User: The target is the molybdopterin converting factor small subunit from Dinghuibacter.

Target sequence: MTVLVFGQIAELCGSPTLTAEAPDTDTLDTVLKSRYPGLAGLTYVIAVDQKTVRANTPLHSSSVVALLPPFSGG

Starting nanobody, numbered sequentially: QVQLVESGGGSVQAGGSLRLSCAASGNTSSIQAMGWFRQGPGKEREGVASIILAVGVTYYTDSVKGRFTISQDNAKNTIYLQMNSLKPEDTAMYFCAGALEVTDGYLSVEEYNYWGRGTQVTVSS

The two are predicted to dock like this:
Amino acid sequence: MTVLVFGQIAELCGSPTLTAEAPDTDTLDTVLKSRYPGLAGLTYVIAVDQKTVRANTPLHSSSVVALLPPFSGG
Amino acid sequence: QVQLVESGGGSVQAGGSLRLSCAASGNTSSIQAMGWFRQGPGKEREGVASIILAVGVTYYTDSVKGRFTISQDNAKNTIYLQMNSLKPEDTAMYFCAGALEVTDGYLSVEEYNYWGRGTQVTVSS
């Protein structure tokens, strides 16, 4: 699947998009941190299909996934 | 570079609804986020709602949650603000804004690069 990345995450990864395969968001996070160890030093949230998620969320090939800066509220 | 043009402002009584539109033109592919900001009488400009265009994630200030909805056209050159259950406190000039980069300042004025001229919304009691 394609993962959209922004800001410092995109700079660290060297691309605005990443390609990865994972059955869920916990696995995806592990895979991405293994591939890009610097991600462990950044704070971000995962968004799936237009929603930020905090719990482990299933993924499939049509999922729209992004790594976003966290929102501190307003 | 980028022009933003708001429309849909006006006067309504409390409890009413309005829908704002913001059309973007120019180098719109450079814009990663868009949002609505407002400035009321004697107040500083504040963020109302924003959307990350490529992924459709939205953010809202607490005072409008459940009443206002930001959305985008499938063509991604226009965003909307559906304003329901309007209150006199919502009276303000509403501005459309565009950001070149996504940061943690989703509703922060200083993170937005392009601004429309604004459209007035007046809610009478």
């Amino acid at each position: 699947m394609t993962v959209l990345v922004f800001g410092q995450i995109a700079e660290l990864c060297g691309s605005p998009t990443l390609t990865a395969e994972a059955p869920d968001t916990d696995t995806l996070d592990t895979v991405l941190k293994s591939r890009y160890p610097g991600l462990a030093g950044l704070t971000y949230v995962i968004a799936v299909d237009q929603k930020t998620v905090r719990a482990n969320t299933p993924l499939h090939s049509s999922s729209v996934v992004a790594l976003l800066p966290p929102f501190s509220g307003g | 570079q980028v022009q933003l043009v708001e429309s849909g402002g006006g006067s309504v009584q409390a409890g009413g609804s309005l829908r704002l539109s913001c059309a973007a033109s120019g180098n719109t592919s450079s814009i990663q986020a868009m949002g609505w900001f407002r400035q009321g009488p004697g107040k500083e400009r504040e963020g109302v709602a924003s959307i990350i265009l490529a992924v459709g994630v939205t953010y809202y200030t607490d005072s409008v949650k459940g009443r206002f909805t930001i959305s985008q056209d499938n063509a991604k050159n226009t965003i909307y603000l559906q304003m329901n259950s309007l209150k006199p406190e919502d009276t303000a000039m509403y501005f459309c804004a565009g950001a070149l980069e996504v940061t943690d300042g989703y509703l922060s004025v200083e993170e937005y690069n392009y601004w429309g001229r604004g459209t007035q919304v007046t809610v009478s009691s």

Model: All structures and binding effects here are computed rather than measured, however believable they seem.

User: The first design combines Y59->E in the binder's CDR2 with D104->E in CDR3. Y59 rests against the target's F71, while D104 only grazes the target's P69 and P70. What happens?

Model: Predicted affinity is much lower, and no reliable binding pose emerges. A charged glutamate is probably a poor substitute for an aromatic ring beside F71, though the two changes cannot be separated.

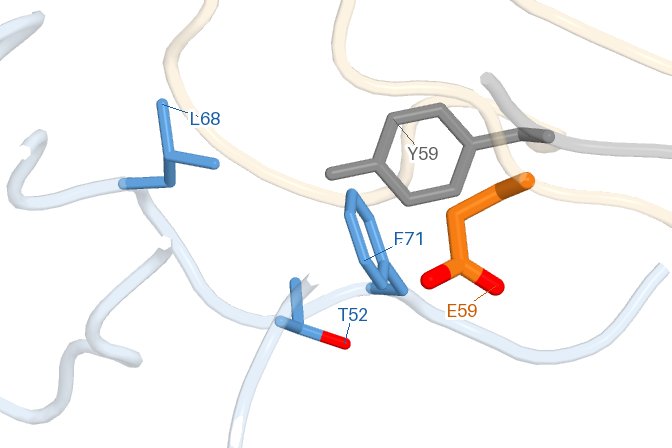
Y59->E near target residues T52, L68 and F71, with the old side chain gray, the new one orange and the target's residues blue. The close-ups each come from a single predicted structure, whose polar contacts are dashed; a bond that most other predictions lack is treated as absent in the text.

User: What about Y59->F alone, at that same contact with the target's F71?

Model: It is predicted to bind more weakly than the start. F59 still lies against F71, and the binder's I52 picks up the target's L68. The missing hydroxyl seems to matter, but the contacts do not show why.

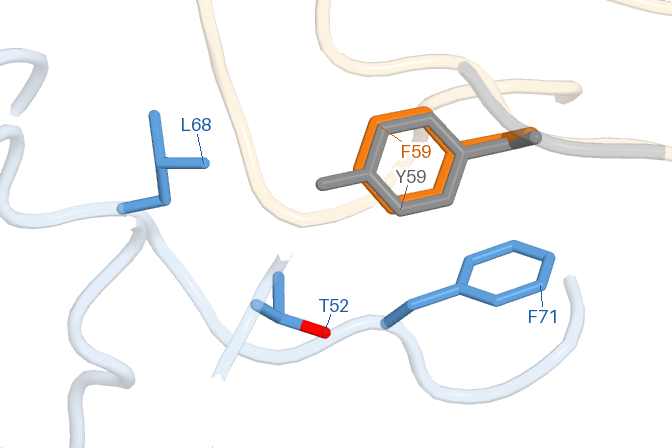
Y59->F near target residues T52, L68 and F71.

User: V102, in CDR3, nestles against the target's F6 and P69. How does V102->Q fare?

Model: It underperforms badly in silico, with no dependable placement on the target. Phenylalanine and proline offer nonpolar surfaces, which likely suit a compact valine better than a longer, polar glutamine.

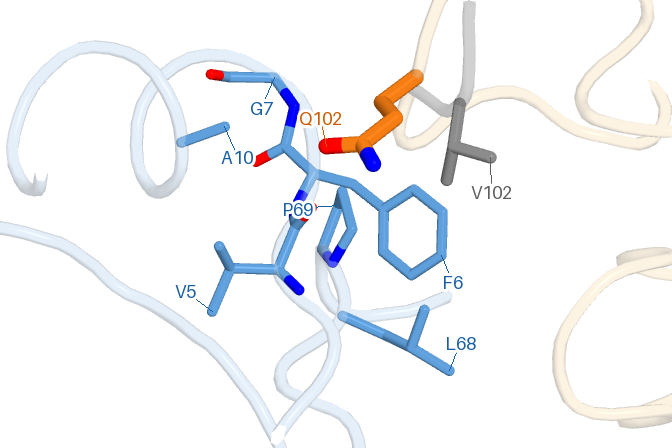
V102->Q laid onto the earlier design's pose, near target residues F6, L68 and P69.

User: And V102->N, putting a shorter amide where valine meets the target's F6 and P69?

Model: That change is predicted to be very harmful, and the pose is again uncertain. Length alone is therefore an unlikely explanation. Either amide would probably give up hydrogen bonds to water and get little back from this surface.

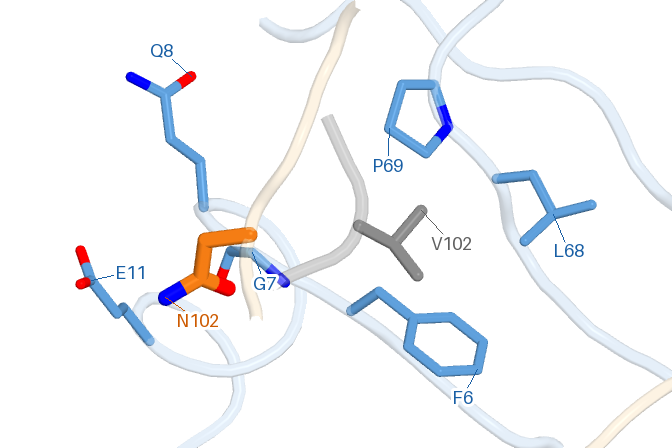
V102->N laid onto the earlier design's pose, near target residues F6, G7 and P69.

User: Next is G56->S in CDR2 with D104->S. G56 brushes the target's Q50, and D104 skims its P69 and P70.

Model: This design is predicted to bind more tightly and becomes the running best, carrying both serines forward. S56 settles against Q50, while S104 lightly touches the target from P69 through G73. The binder's I52 gains the target's L68, although binder residues Q32 and V55 lose the target's F6 and A66, respectively. Added contact at 56 or removal of the charge at 104 could be responsible.

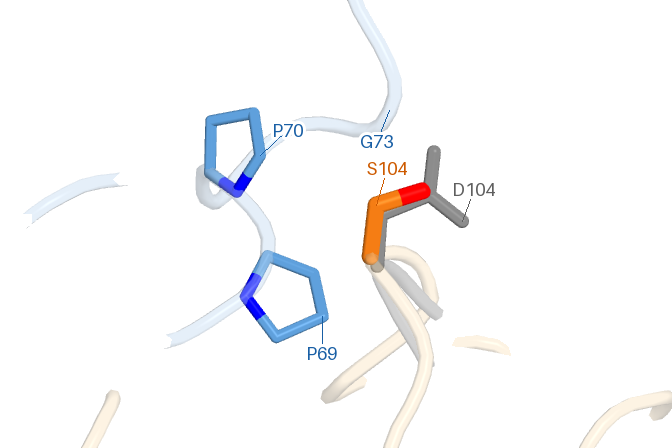
D104->S near target residues P69, P70 and G73.

User: In the running best, I52 of CDR2 touches the target's loop residue F6 and strand residue L68. What does I52->Y do?

Model: Predicted affinity is far lower, and the complex has no convincing arrangement. Tyrosine's large, rigid ring may not fit the space beside F6 and L68.

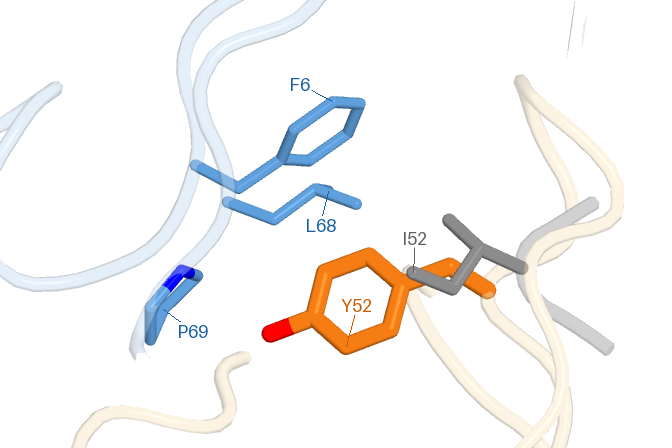
I52->Y near target residues F6, L68 and P69.

User: How about I52->V, at that contact with the target's F6 and L68?

Model: It outperforms the running best by a wide margin in silico and takes its place, so V52 joins S56 and S104. Valine touches the same target residues, so the contacts alone do not explain the gain. Being a methyl group smaller, it may let the surfaces meet with less crowding.

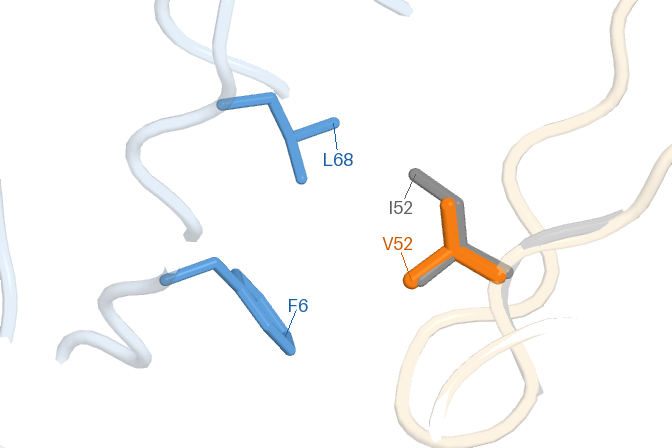
I52->V near target residues F6 and L68.

User: Now S104->D with Y106->E, both in CDR3. In the running best, the backbone of S104 hydrogen-bonds to the target's S72, including its backbone. Y106 hydrogen-bonds to the backbone of the target's P69 and leans on P69 and F71.

Model: The pair is predicted to bind much more weakly. D104 keeps the bonds to S72 and also presses against it. E106 still reaches F71 but loses both the hydrogen bond and the packing with P69. That loss is a plausible cause, though two new negative charges close together could also contribute.

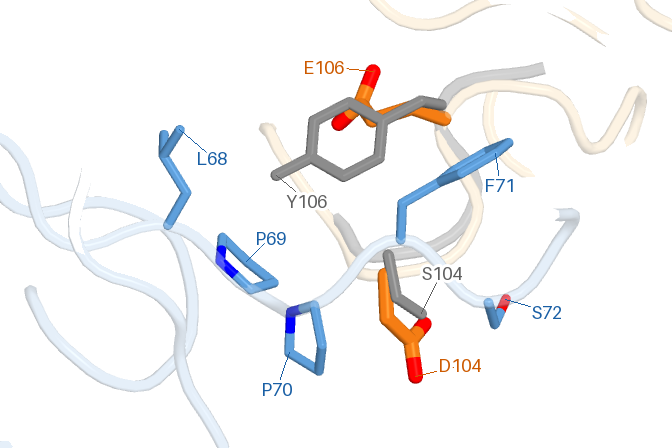
S104->D and Y106->E near target residues P69, F71 and S72.

User: What if V52->M accompanies Y106->E? V52 sits against the target's F6 and L68, and Y106 engages its P69 and F71.

Model: The combination is predicted to be very harmful and yields no trustworthy pose. Methionine may crowd position 52, as tyrosine seems to, while glutamate removes the ring at 106. Either could be enough.

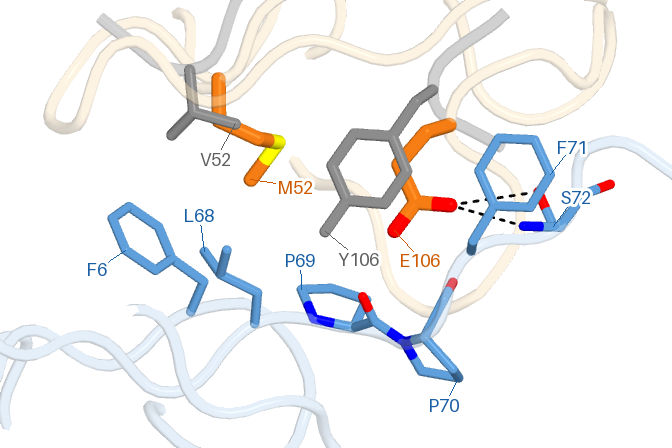
V52->M and Y106->E near target residues F6, L68, P69 and F71.

User: Consider V55->Q with Y106->L. V55, in CDR2, touches L4 on a target strand, and Y106 has its hydrogen bond to the target's P69 and packing with P69 and F71.

Model: Predicted affinity is much lower, with the binding geometry unresolved. Glutamine brings a larger, polar group to a leucine contact, and the new leucine at 106 has no side-chain hydrogen bond donor. Both are plausible costs, and neither is isolated.

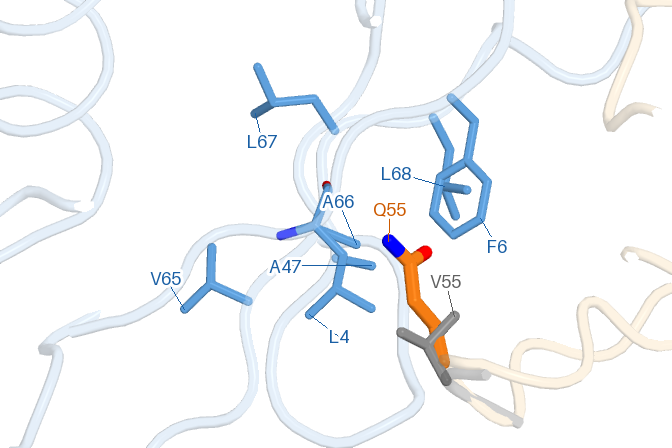
V55->Q laid onto the earlier design's pose, near target residues L4, F6 and A66.

User: Y59 still lies against the target's F71 in the running best. What comes of Y59->D?

Model: In silico, it underperforms severely. D59 stays in touch with F71, and the binder's V57 now reaches that ring too, but the binder's L107 loses it. A short, charged side chain probably covers F71 poorly and disturbs the packing around it.

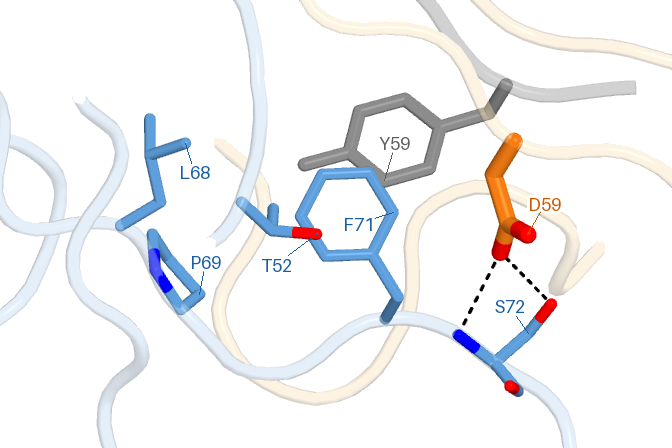
Y59->D near target residues L68, P69 and F71.

User: Another design pairs Y106->F with S108->P in CDR3. Y106 hydrogen-bonds to the target's P69 and packs with P69 and F71, whereas S108 has no lasting target contact.

Model: It is predicted to bind far more weakly, and no clear pose is found. Phenylalanine keeps the ring but lacks the hydroxyl that can donate to P69's backbone. Proline may also distort CDR3, so the loss cannot be pinned on the hydroxyl alone.

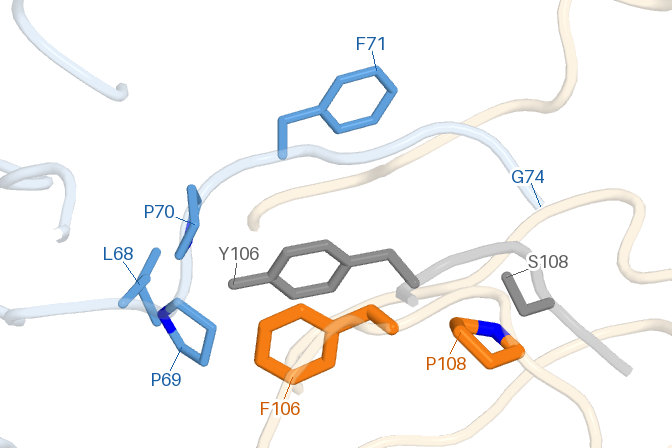
Y106->F and S108->P near target residues P69, F71 and G74.

User: What about S56->N with L107->W? S56 rests on the target's Q50, and L107, in CDR3, on its F71.

Model: Together they are predicted to be very harmful. N56 keeps Q50 and adds a hydrogen bond to it, and W107 touches both F71 and the target's G73. However, the binder's Y106 no longer packs against the target's P69. The bulky tryptophan may displace its neighbor, at a cost the new contacts do not repay, though N56 could share the blame.

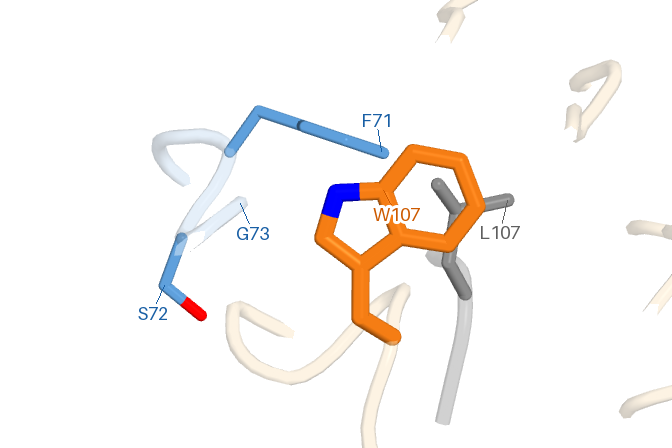
L107->W near target residues F71, S72 and G73.

User: Suppose the changes are S56->L and S104->L, where the serines touch the target's Q50 and hydrogen-bond to its S72, respectively.

Model: Predicted affinity is far lower, and the nanobody has no well-defined position on the target. Both sites face polar partners and may have little use for a larger, greasy side chain. It is unclear which change matters more.

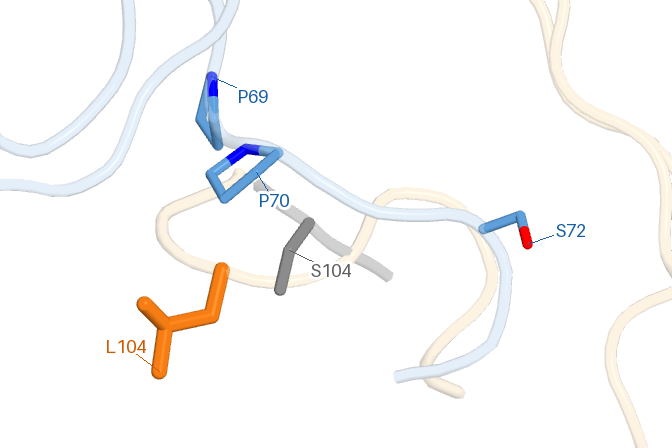
S104->L near target residues P69, P70 and S72.

User: How does Y59->L do with V102->F? Y59 contacts the target's F71, and V102 its F6 and P69.

Model: This design underperforms heavily in silico, without a credible pose. Both new side chains are hydrophobic, so that property alone appears insufficient. Leucine lacks tyrosine's flat ring and hydroxyl, and phenylalanine may be too large for valine's place.

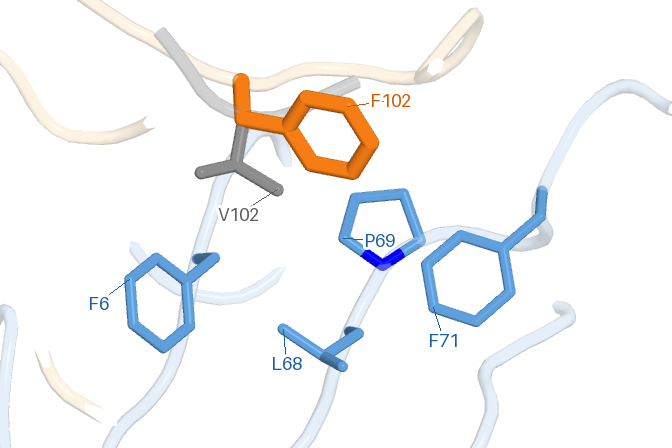
V102->F near target residues F6, P69 and F71.

User: What about S104->H by itself, where the serine's backbone hydrogen-bonds to the target's S72?

Model: It is predicted to bind much more weakly. The hydrogen bonds disappear, and H104 only skims the target from P69 to S72. Although those bonds use the binder's backbone, the side chain evidently matters, perhaps because a bulky ring holds the two chains apart.

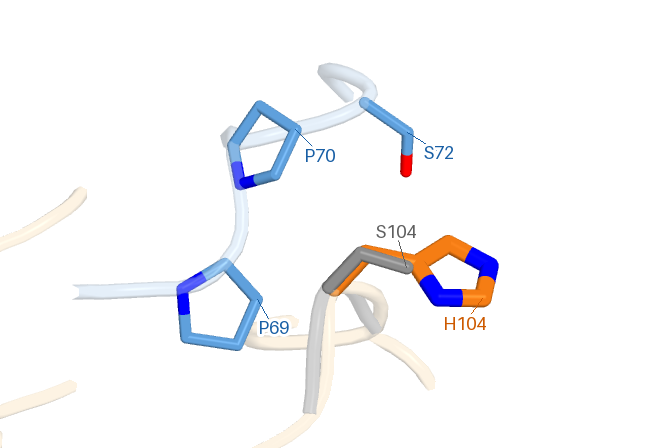
S104->H near target residues P69, P70 and S72.

User: S108 makes no persistent contact with the target. What is the effect of S108->N?

Model: It is predicted to be harmless, with affinity about the same, and the running best keeps S108. N108 just brushes the target's S72 and G74. The position probably lies at the rim, where one small polar residue serves as well as another.

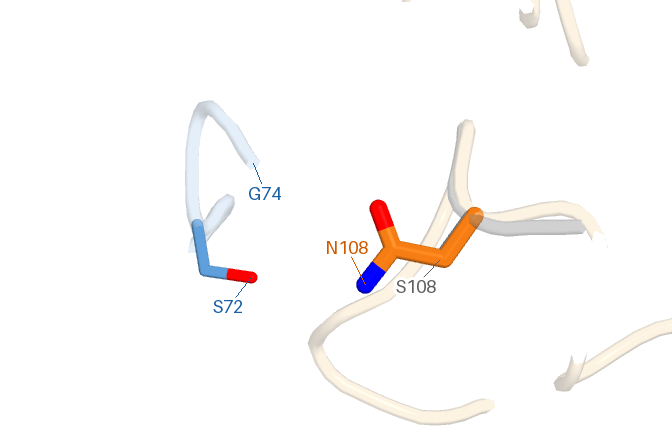
S108->N near target residues S72 and G74.

User: And V55->Y, where valine meets the target's L4?

Model: Predicted affinity is much lower, and the docking is uncertain. As in the design with glutamine here, a larger side chain with a polar end replaces valine. This spot on the target's strand likely prefers something compact and nonpolar.

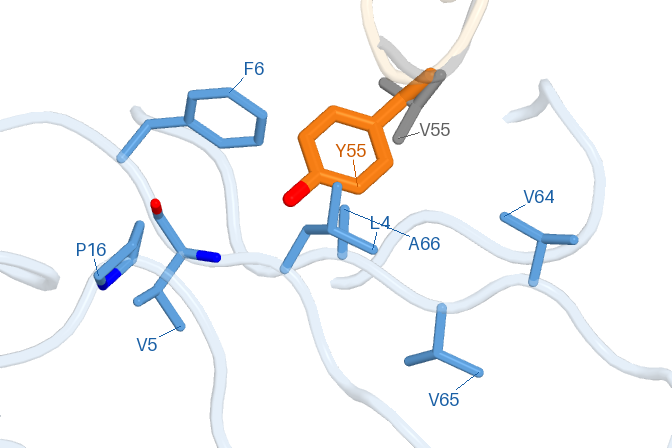
V55->Y laid onto the earlier design's pose, near target residues L4, F6 and A66.

User: Take S56->H with T103->F. S56 lies against the target's Q50, while T103, in CDR3, has only a glancing contact with its P69.

Model: The design is predicted to bind far more weakly. H56 still touches Q50, F103 reaches the target's G7, and the binder's Q32 regains the target's F6. These contacts do not explain the drop, though either new ring might strain its loop.

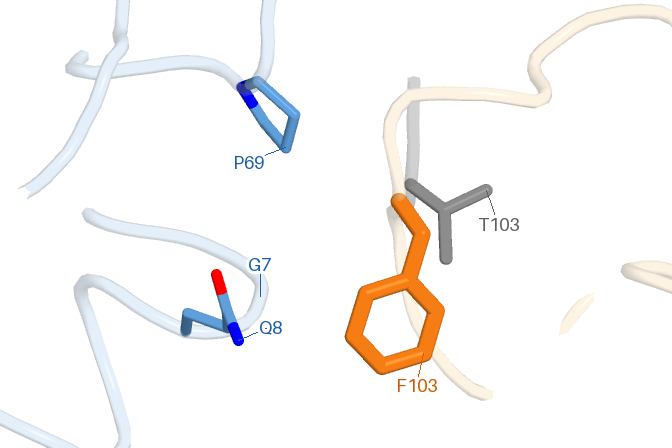
T103->F near target residues G7, Q8 and P69.

User: Which design is best overall?

Model: The one carrying I52->V, G56->S and D104->S. It is predicted to bind much more tightly than the start, with a confidently modelled interface.

Its sequence is: QVQLVESGGGSVQAGGSLRLSCAASGNTSSIQAMGWFRQGPGKEREGVASIVLAVSVTYYTDSVKGRFTISQDNAKNTIYLQMNSLKPEDTAMYFCAGALEVTSGYLSVEEYNYWGRGTQVTVSS

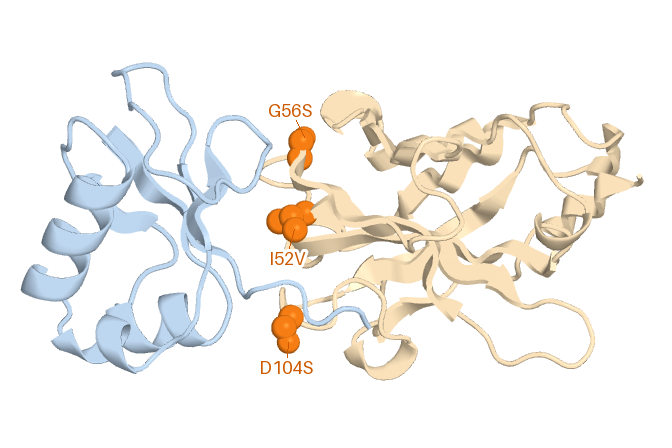
The whole final complex, with the target pale blue, the binder pale orange and the side chains that differ from the start as orange spheres.

User: What does this target want from a binder?

Model: The predictions favor compact, nonpolar side chains against the target's L4, F6, L68 and P69. In the binder, that means valine at 52 against F6 and L68, at 55 against L4, and at 102 against F6 and P69. V57 also meets the target's Q50 and L68, but is never varied.

Around the target's F71, they favor the binder's Y59, Y106 and L107, with Y106 also hydrogen-bonding to the backbone of P69. Even phenylalanine falls short at 59. The evidence for 106 and 107 is less direct, since they only change alongside other positions.

Serine is the favored residue at binder position 56, beside the target's Q50, and at 104, where the backbone pairs with the target's S72, although the two arrive together. Binder position 108 tolerates asparagine.

The predictions argue against extra bulk at binder positions 52, 55 and 104, amides at 102, and acidic residues facing the target's F71. They also give little reason to chase new contacts at the expense of the close fit around the target's F6, P69 and F71.